# Tuning a nanobody against an acyl carrier protein

The target is an acyl carrier protein from Nostocaceae.

Target sequence: MLAPVHEILAKLGAMNLSDRQAALISYLQEQIAQTLGINTWQLDIQQPLNYMGIDSLIAVKLRNRLRTDLKVDIAAVKFMEDSSITGLATQISEQLTAMTSVSQIPNWDEQELAQTNLSQQEWLEGEL

Starting nanobody, numbered sequentially along the chain: QVQLQESGGGLVQAGGSLRLSCAASGITFSVNDAAWYRQTPGKQRERIAIIFTFGSTQYVDSVKGRFTISRDDAKNTMYLQMNSLIPEDTAVYYCNLERYTTSGGVQFWGRGTQVTVSS

The two are predicted to dock like this:
């Protein structure tokens, strides 16, 4: 059973970049498998998404799941391209970093100006 | 470096229960996928339960409803509660942790613990 959204976001925000990447790959693998009705060990996290049988209805479900669980906005077409679960996790991680970089005063709930692109400042400022 | 150590295996009568534990050092369960596998002689190692980073779980049908995977992040320990055991559950049980990177997954394994269910 998944944790509440604010607990997931708090956990991701406390992770270093490599842990966050690992957690996001795990999350995507789980959600894609669930939405396709298959087991996670049937997925290869480096397999191109466009070979996984994701149609436009499934892609919208996955996009909506990301909006609900992680507060990130990934275009539904991204689930139908030739990038992989690992590539998608990188894109989500970059969006989360951008979201936290707008929160220059303590923590993310105080700044609403960039709703879709919020990020924390401390690792964004020095990292990429 | 990374070590996973299983405990709690042994001999048990059919219908009985066991609780397996796996303690980790050099790596944490809380940010990785953790799983239990089992293997009988002559067969491939089979993943029977997994707990994902954000707490959801999956089981193979043969153990669903009888086995429960859990973890205690404060103790960096994963568990498998095994109830209503049957002789077909006899196997070596392995703790597994999978860490994902941009280049794929790296798996870490314990040494295994024997579970023997007698009829």
């Amino acid at each position: 059973m998944l944790a509440p959204v604010h607990e997931i976001l708090a956990k991701l925000g406390a992770m270093n970049l490599s842990d966050r990447q690992a957690a996001l790959i795990s999350y995507l693998q789980e959600q894609i498998a669930q939405t396709l009705g298959i087991n996670t060990w049937q997925l290869d996290i480096q397999q191109p998404l466009n070979y996984m049988g994701i149609d436009s209805l499934i892609a919208v479900k996955l996009r909506n799941r990301l909006r609900t669980d992680l507060k990130v906005d990934i275009a539904a077409v991204k689930f139908m391209e030739d990038s992989s679960i690992t590539g998608l996790a990188t894109q989500i991680s970059e969006q989360l970093t951008a979201m936290t970089s707008v929160s220059q005063i303590p923590n993310w709930d105080e700044q609403e100006l960039a709703q879709t692109n919020l990020s924390q400042q401390e690792w964004l400022e020095g990292e990429l | 470096q990374v070590q996973l150590q299983e405990s709690g295996g042994g001999l048990v009568q059919a219908g009985g229960s066991l609780r397996l534990s796996c303690a980790a050092s050099g790596i944490t369960f809380s940010v990785n996928d953790a799983a239990w596998y089992r293997q009988t002689p002559g067969k491939q190692r089979e993943r029977i339960a997994i707990i994902f980073t954000f707490g959801s779980t999956q089981y193979v049908d043969s153990v669903k409803g009888r086995f429960t995977i859990s973890r205690d992040d404060a103790k960096n320990t994963m568990y498998l509660q095994m109830n209503s055991l049957i002789p077909e559950d006899t196997a070596v049980y392995y703790c597994n942790l999978e860490r994902y990177t941009t280049s794929g997954g790296v798996q870490f394994w314990g040494r295994g613990t024997q579970v023997t269910v007698s009829s």

Every structure and binding outcome here comes from computation, not from laboratory measurement.

## Step 1: F52W

What happens when Phe52, in the nanobody's CDR2, grows into tryptophan?

Result: F52W is predicted to leave binding about the same. Both rings rest against the target's Glu30 and Thr40, so the extra bulk finds no new partner, while the binder's Thr53 loses touch with target Ala23. The starting design remains the parent sequence, the best so far and the basis for the next mutation.

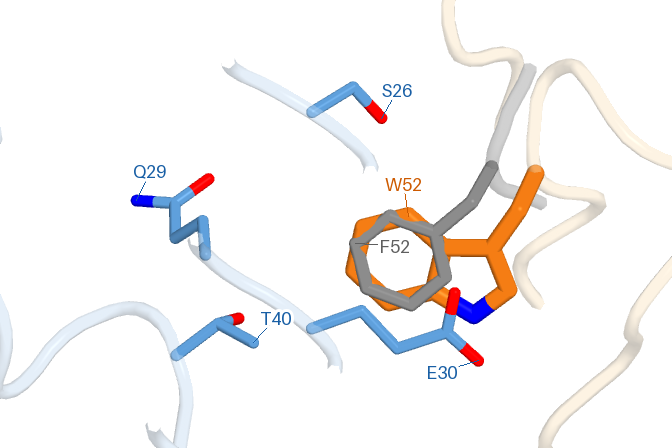
F52W near target Ser26, Gln29, Glu30 and Thr40, with the old side chain in gray, the new one in orange and target residues in blue. Dashes in these pictures mark polar contacts in a single prediction; the text goes by what most predictions agree on, which may be fewer bonds.

## Step 2: Y100A

How does the design respond when Tyr100 in CDR3 shrinks to alanine?

Result: Y100A is predicted to diminish binding and is not kept. Tyrosine lies across the target's Ala22, Ile25, Ser26 and Ile45 and hydrogen-bonds to Gln29, whereas alanine reaches only Ala22 and Ile25. CDR2 also loses contacts with target Ala23 and Met1. A new salt bridge from binder Asp73 to target Lys11 apparently cannot make up for the lost surface.

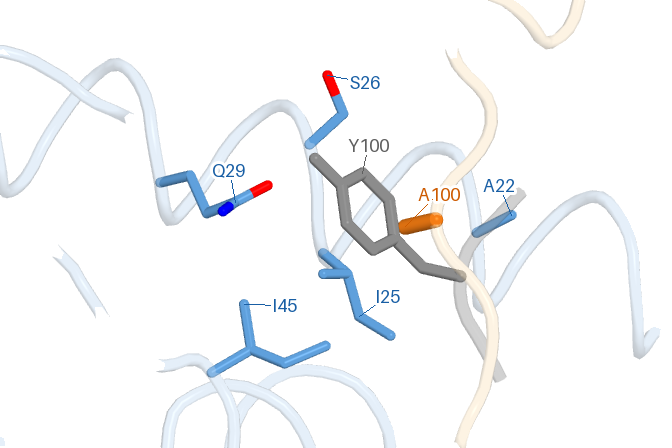
Y100A beside target Ala22, Ile25, Ser26, Gln29 and Ile45.

## Step 3: G55L

What does leucine do in place of Gly55 in CDR2?

Result: Predicted binding holds steady with G55L, and the parent sequence stands. Glycine only grazes the target's Met1, and leucine only grazes Met1 and Ala3. A hydrophobic side chain helps mainly when it is buried, and this N-terminal loop seems to offer little cover.

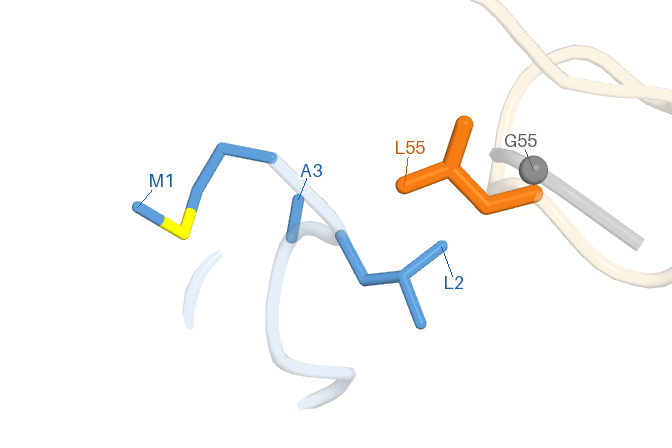
G55L next to target Met1, Leu2 and Ala3.

## Step 4: T102N

Does it matter whether CDR3 position 102 holds threonine or asparagine?

Result: T102N is predicted to boost binding and gives the new parent sequence. Threonine simply leans on the target's Gln21. Asparagine hydrogen-bonds to Gln21, makes a backbone hydrogen bond with Gln46 and touches Thr86. Its amide can both donate and accept hydrogen bonds, which probably suits this polar patch. Elsewhere, binder Asp73 gains a salt bridge to target Lys11, and binder Tyr100 slips off target Ile45.

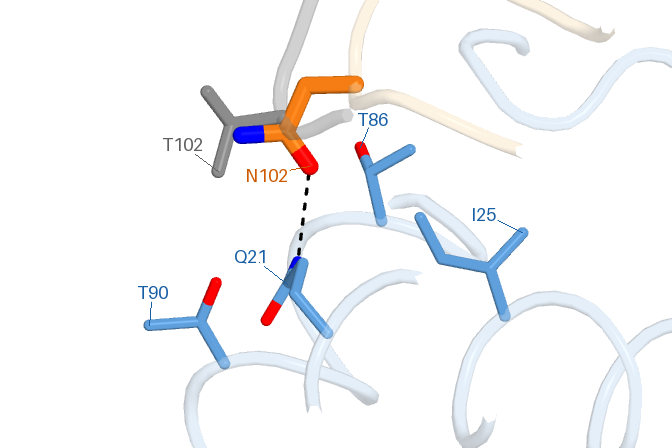
T102N among target Gln21, Ile25, Thr86 and Thr90.

## Step 5: S56T

What comes of adding a methyl group to Ser56 in CDR2?

Result: S56T makes no appreciable difference to predicted binding and is set aside. Both hydroxyls hydrogen-bond to the target's Glu30. Threonine also presses against that glutamate, but the shared hydrogen bond may be the more important contact.

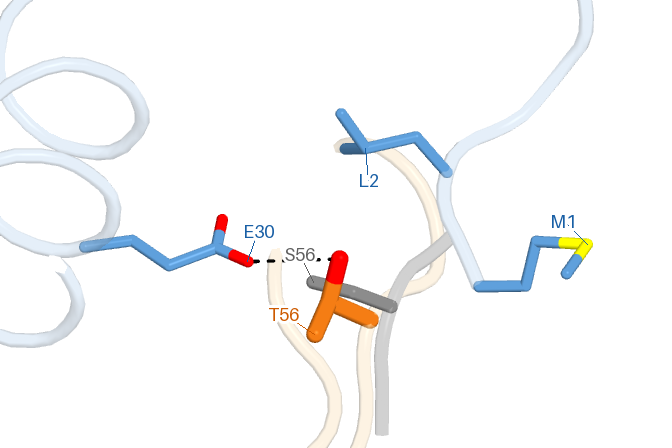
S56T with target Met1, Leu2 and Glu30.

## Step 6: D33Y

How does tyrosine fare in place of Asp33 in CDR1?

Result: D33Y is predicted to diminish binding sharply, so Asp33 stays. Aspartate hydrogen-bonds to the target's Ser26, while tyrosine gives up that bond and lies against Thr40. The binder's Ser30 and Thr53 lose their backbone hydrogen bonds with target Lys11, and its Asn102 leaves target Thr86.

New contacts do form, from binder Ile50, Phe52 and Thr53 to target Trp41, Thr40 and Ser26 respectively. The widespread rearrangement suggests that the ring is too bulky for a site that suits a short polar group.

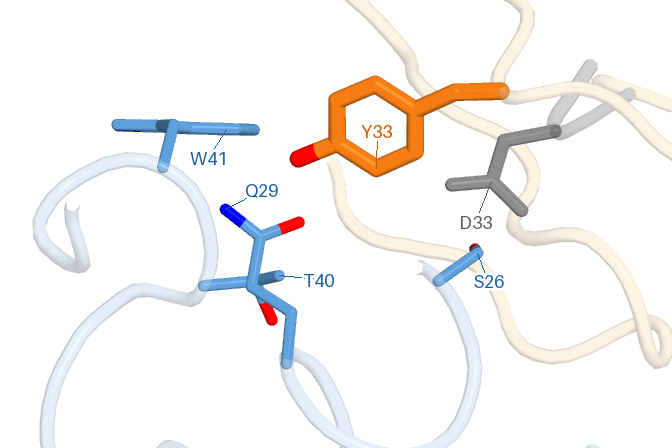
D33Y near target Ser26, Gln29, Thr40 and Trp41.

## Step 7: F52S

What if Phe52 in CDR2 becomes a small, polar serine?

Result: The prediction is that F52S diminishes binding, and it is dropped. Serine hydrogen-bonds to the target's Glu30 instead of lying against it, and binder Phe54 loses its backbone-to-backbone hydrogen bond with target Ala3. Since tryptophan is tolerated here, the position may need a side chain large enough to cover Glu30.

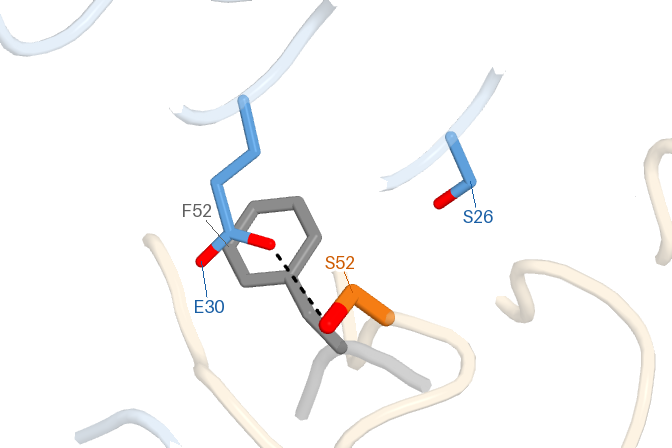
F52S beside target Ser26 and Glu30.

## Step 8: G104Q

What follows when Gly104 in CDR3 becomes glutamine?

Result: G104Q leaves predicted binding essentially unchanged and is not adopted. Like glycine, glutamine only brushes the target's Ile45. Binder Asn102 loses its backbone hydrogen bond with target Gln46, at no evident cost.

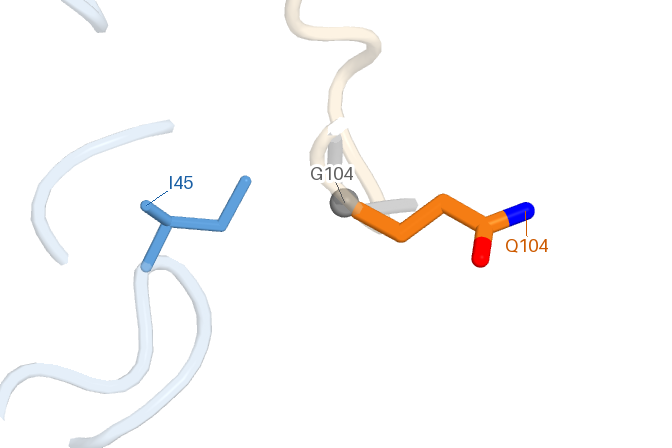
G104Q next to target Ile45.

## Step 9: Y100N

How does asparagine compare with tyrosine at CDR3 position 100?

Result: Y100N is expected to diminish binding, so Tyr100 remains. In the parent sequence, tyrosine covers the target's Ile25, Ser26 and Gln29 and hydrogen-bonds to Gln29. Asparagine retains only Ile25, though binder Phe52 picks up target Thr40. Taken with the alanine variant, this suggests that the site needs tyrosine's breadth and reach, and that polarity alone is not enough.

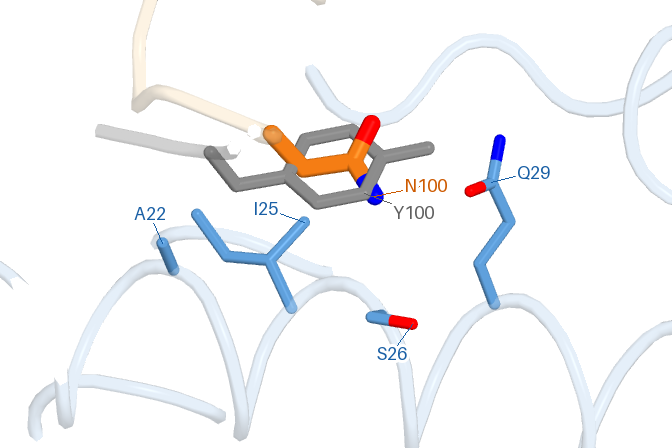
Y100N, with the old binder laid onto the new pose, near target Ala22, Ile25, Ser26 and Gln29.

## Step 10: V31D

What does a negative charge do in place of Val31 in CDR1?

Result: A large drop in binding is predicted for V31D, which is discarded. Valine nestles against the target's Met15 and Asp19. Aspartate abandons both for a salt bridge with target Lys11, and the nanobody shifts its position. Binder Thr53 and Asp73 lose their own links to that lysine, and binder Asn102 parts from target Thr86.

A carboxylate is probably ill suited to a spot between an oily methionine and another aspartate. The new salt bridge also comes as an existing one disappears.

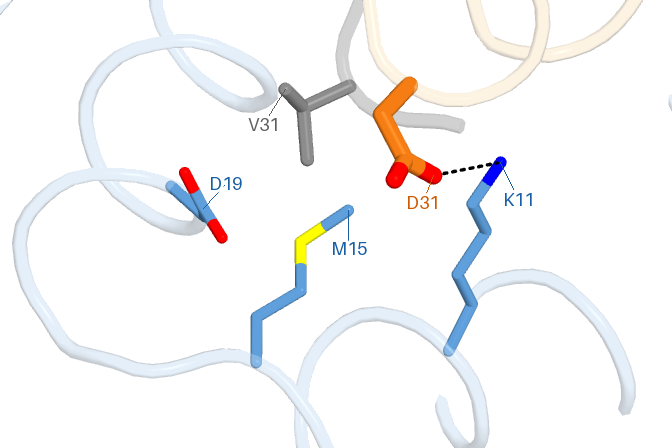
V31D among target Lys11, Met15 and Asp19.

## Step 11: N102S

What is the effect of shortening Asn102 in CDR3 to serine?

Result: N102S is predicted to diminish binding, and asparagine is retained. Serine keeps the backbone hydrogen bond with the target's Gln46 but loses the bond to Gln21 and the contact with Thr86. Binder Phe52 gains contact with target Thr40. Neither serine nor threonine bonds to Gln21, so asparagine's longer reach may be what sets it apart.

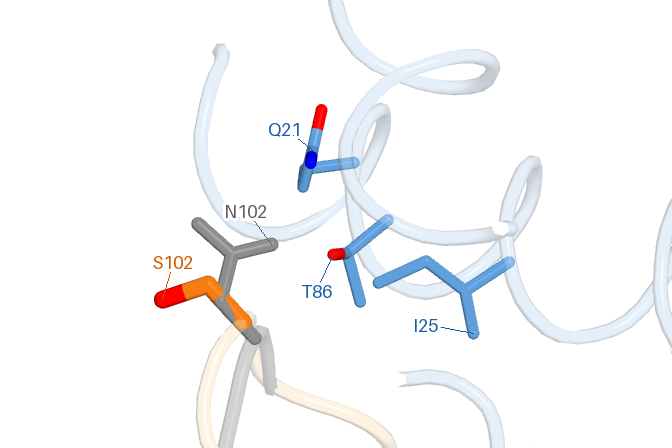
N102S with target Gln21, Ile25 and Thr86.

## Step 12: G104D

How is aspartate received in place of Gly104 in CDR3?

Result: With G104D, predicted binding stays roughly level, and the parent sequence is unchanged. Aspartate skims the target's Ile45 just as glycine does, while binder Tyr100 regains contact with that isoleucine. Glutamine is also neutral here, so position 104 appears to be peripheral.

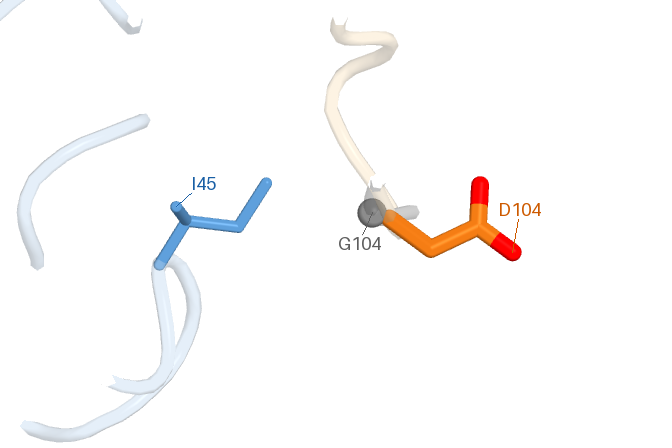
G104D next to target Ile45.

## Step 13: F52K

What happens when lysine replaces Phe52 in CDR2?

Result: F52K is predicted to boost binding and joins T102N in the parent sequence. Lysine lies along the target's Glu30, as phenylalanine does, and adds a hydrogen bond to Gln29. It plausibly combines the coverage that serine lacks with a polar tip that reaches Gln29, which neither ring bonds to. Its charge may also suit Glu30, although no salt bridge is seen.

The surroundings adjust too. Binder Thr53 gains a hydrogen bond to target Ser26, binder Phe54 reaches target Met15, and binder Tyr100 trades its packing against target Gln29 for Ile45. Binder Ser30 and Thr53 lose their backbone hydrogen bonds with target Lys11, so those bonds appear dispensable.

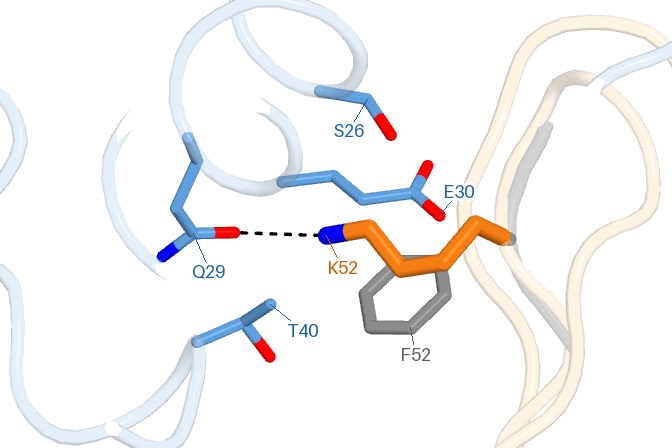
F52K, with the old binder laid onto the new pose, near target Ser26, Gln29, Glu30 and Thr40.

## Step 14: T101S

What does removing a methyl group from Thr101 in CDR3 do?

Result: T101S has little effect on predicted binding and is not carried forward. Both residues make only glancing contact with the target's Ile25, Ile45 and Thr86. Binder Phe54 and Ser56 lose touch with target Met15 and Met1 respectively, without a noticeable penalty.

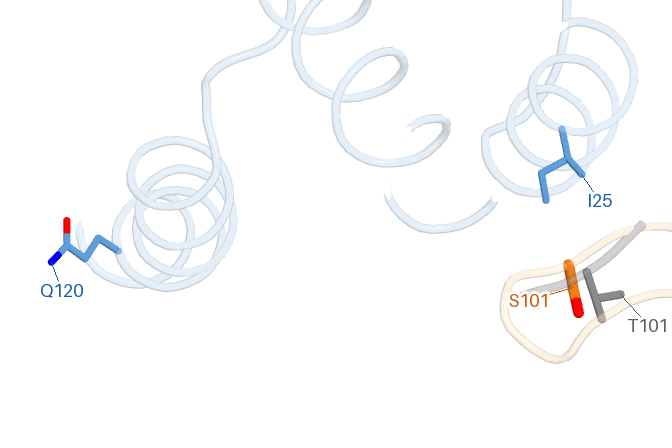
T101S with target Ile25 and Gln120.

## Step 15: G105I

How does isoleucine behave in place of Gly105 in CDR3?

Result: G105I is predicted to diminish binding, so Gly105 stays. Glycine just brushes the target's Ile45, and isoleucine makes no consistent target contact, yet the nanobody shifts. Binder Arg47 leaves target Trp41, and binder Lys52 switches its hydrogen bond from target Gln29 to Ser26. Binder Thr53 loses its bond to target Ser26, while it and binder Ser30 regain backbone bonds with target Lys11.

Direct contacts at position 105 do not explain the loss. The loop may rely on glycine's flexibility to hold its shape.

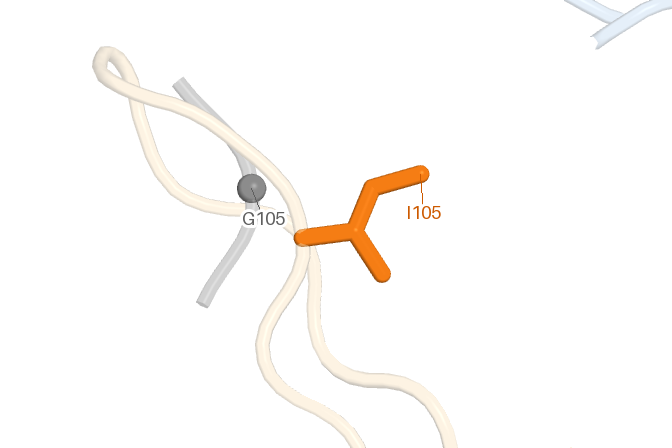
G105I, with no target residue close enough to be drawn.

## The final design

The best design carries F52K/T102N. It is predicted to bind far better than the starting nanobody, and its interface is modelled with confidence.

Final sequence: QVQLQESGGGLVQAGGSLRLSCAASGITFSVNDAAWYRQTPGKQRERIAIIKTFGSTQYVDSVKGRFTISRDDAKNTMYLQMNSLIPEDTAVYYCNLERYTNSGGVQFWGRGTQVTVSS

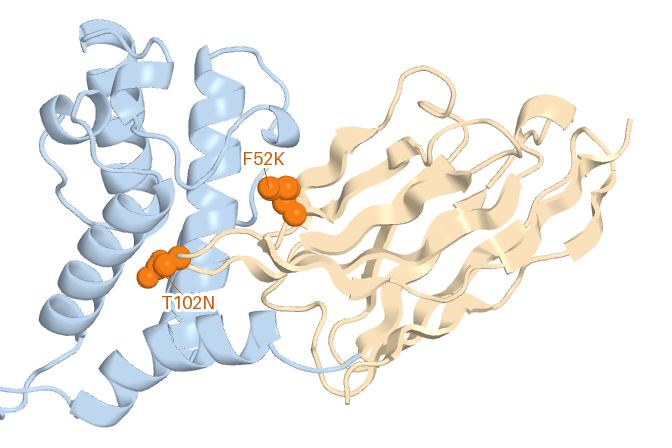
The final complex, with the target in pale blue, the binder in pale orange and the side chains that differ from the start as orange spheres.

## What this target wants from a binder

The predictions favor a binder that covers the target's helical face from Asp19 to Glu30 and bonds to its polar side chains. Tyrosine is favored at binder position 100, spanning target Ile25, Ser26 and Ile45 and bonding to Gln29. Position 52 does best with lysine, which covers target Glu30 and also bonds to Gln29. Position 102 does best with asparagine, which reaches target Gln21. In CDR1, the predictions favor nonpolar Val31 against target Met15 and Asp19, and short, polar Asp33 against target Ser26.

Other binder residues contribute in the model but are not tested by mutation. Phe54 fills a largely hydrophobic patch formed by target Ile8, Lys11, Leu12, Met15, Ala23 and Tyr27. Arg99 forms a salt bridge with target Asp19 and hydrogen-bonds to Ser18. Thr53 bonds to target Ser26, and framework Arg47 rests on target Trp41.

Binder position 56 accepts either serine or threonine for its bond to target Glu30, and positions 55, 101 and 104 tolerate the substitutions tried without gaining from them. The predictions argue most strongly against a negative charge at 31 and a bulky ring at 33. They also disfavor small side chains at 52 and 100, serine at 102, and isoleucine in place of Gly105.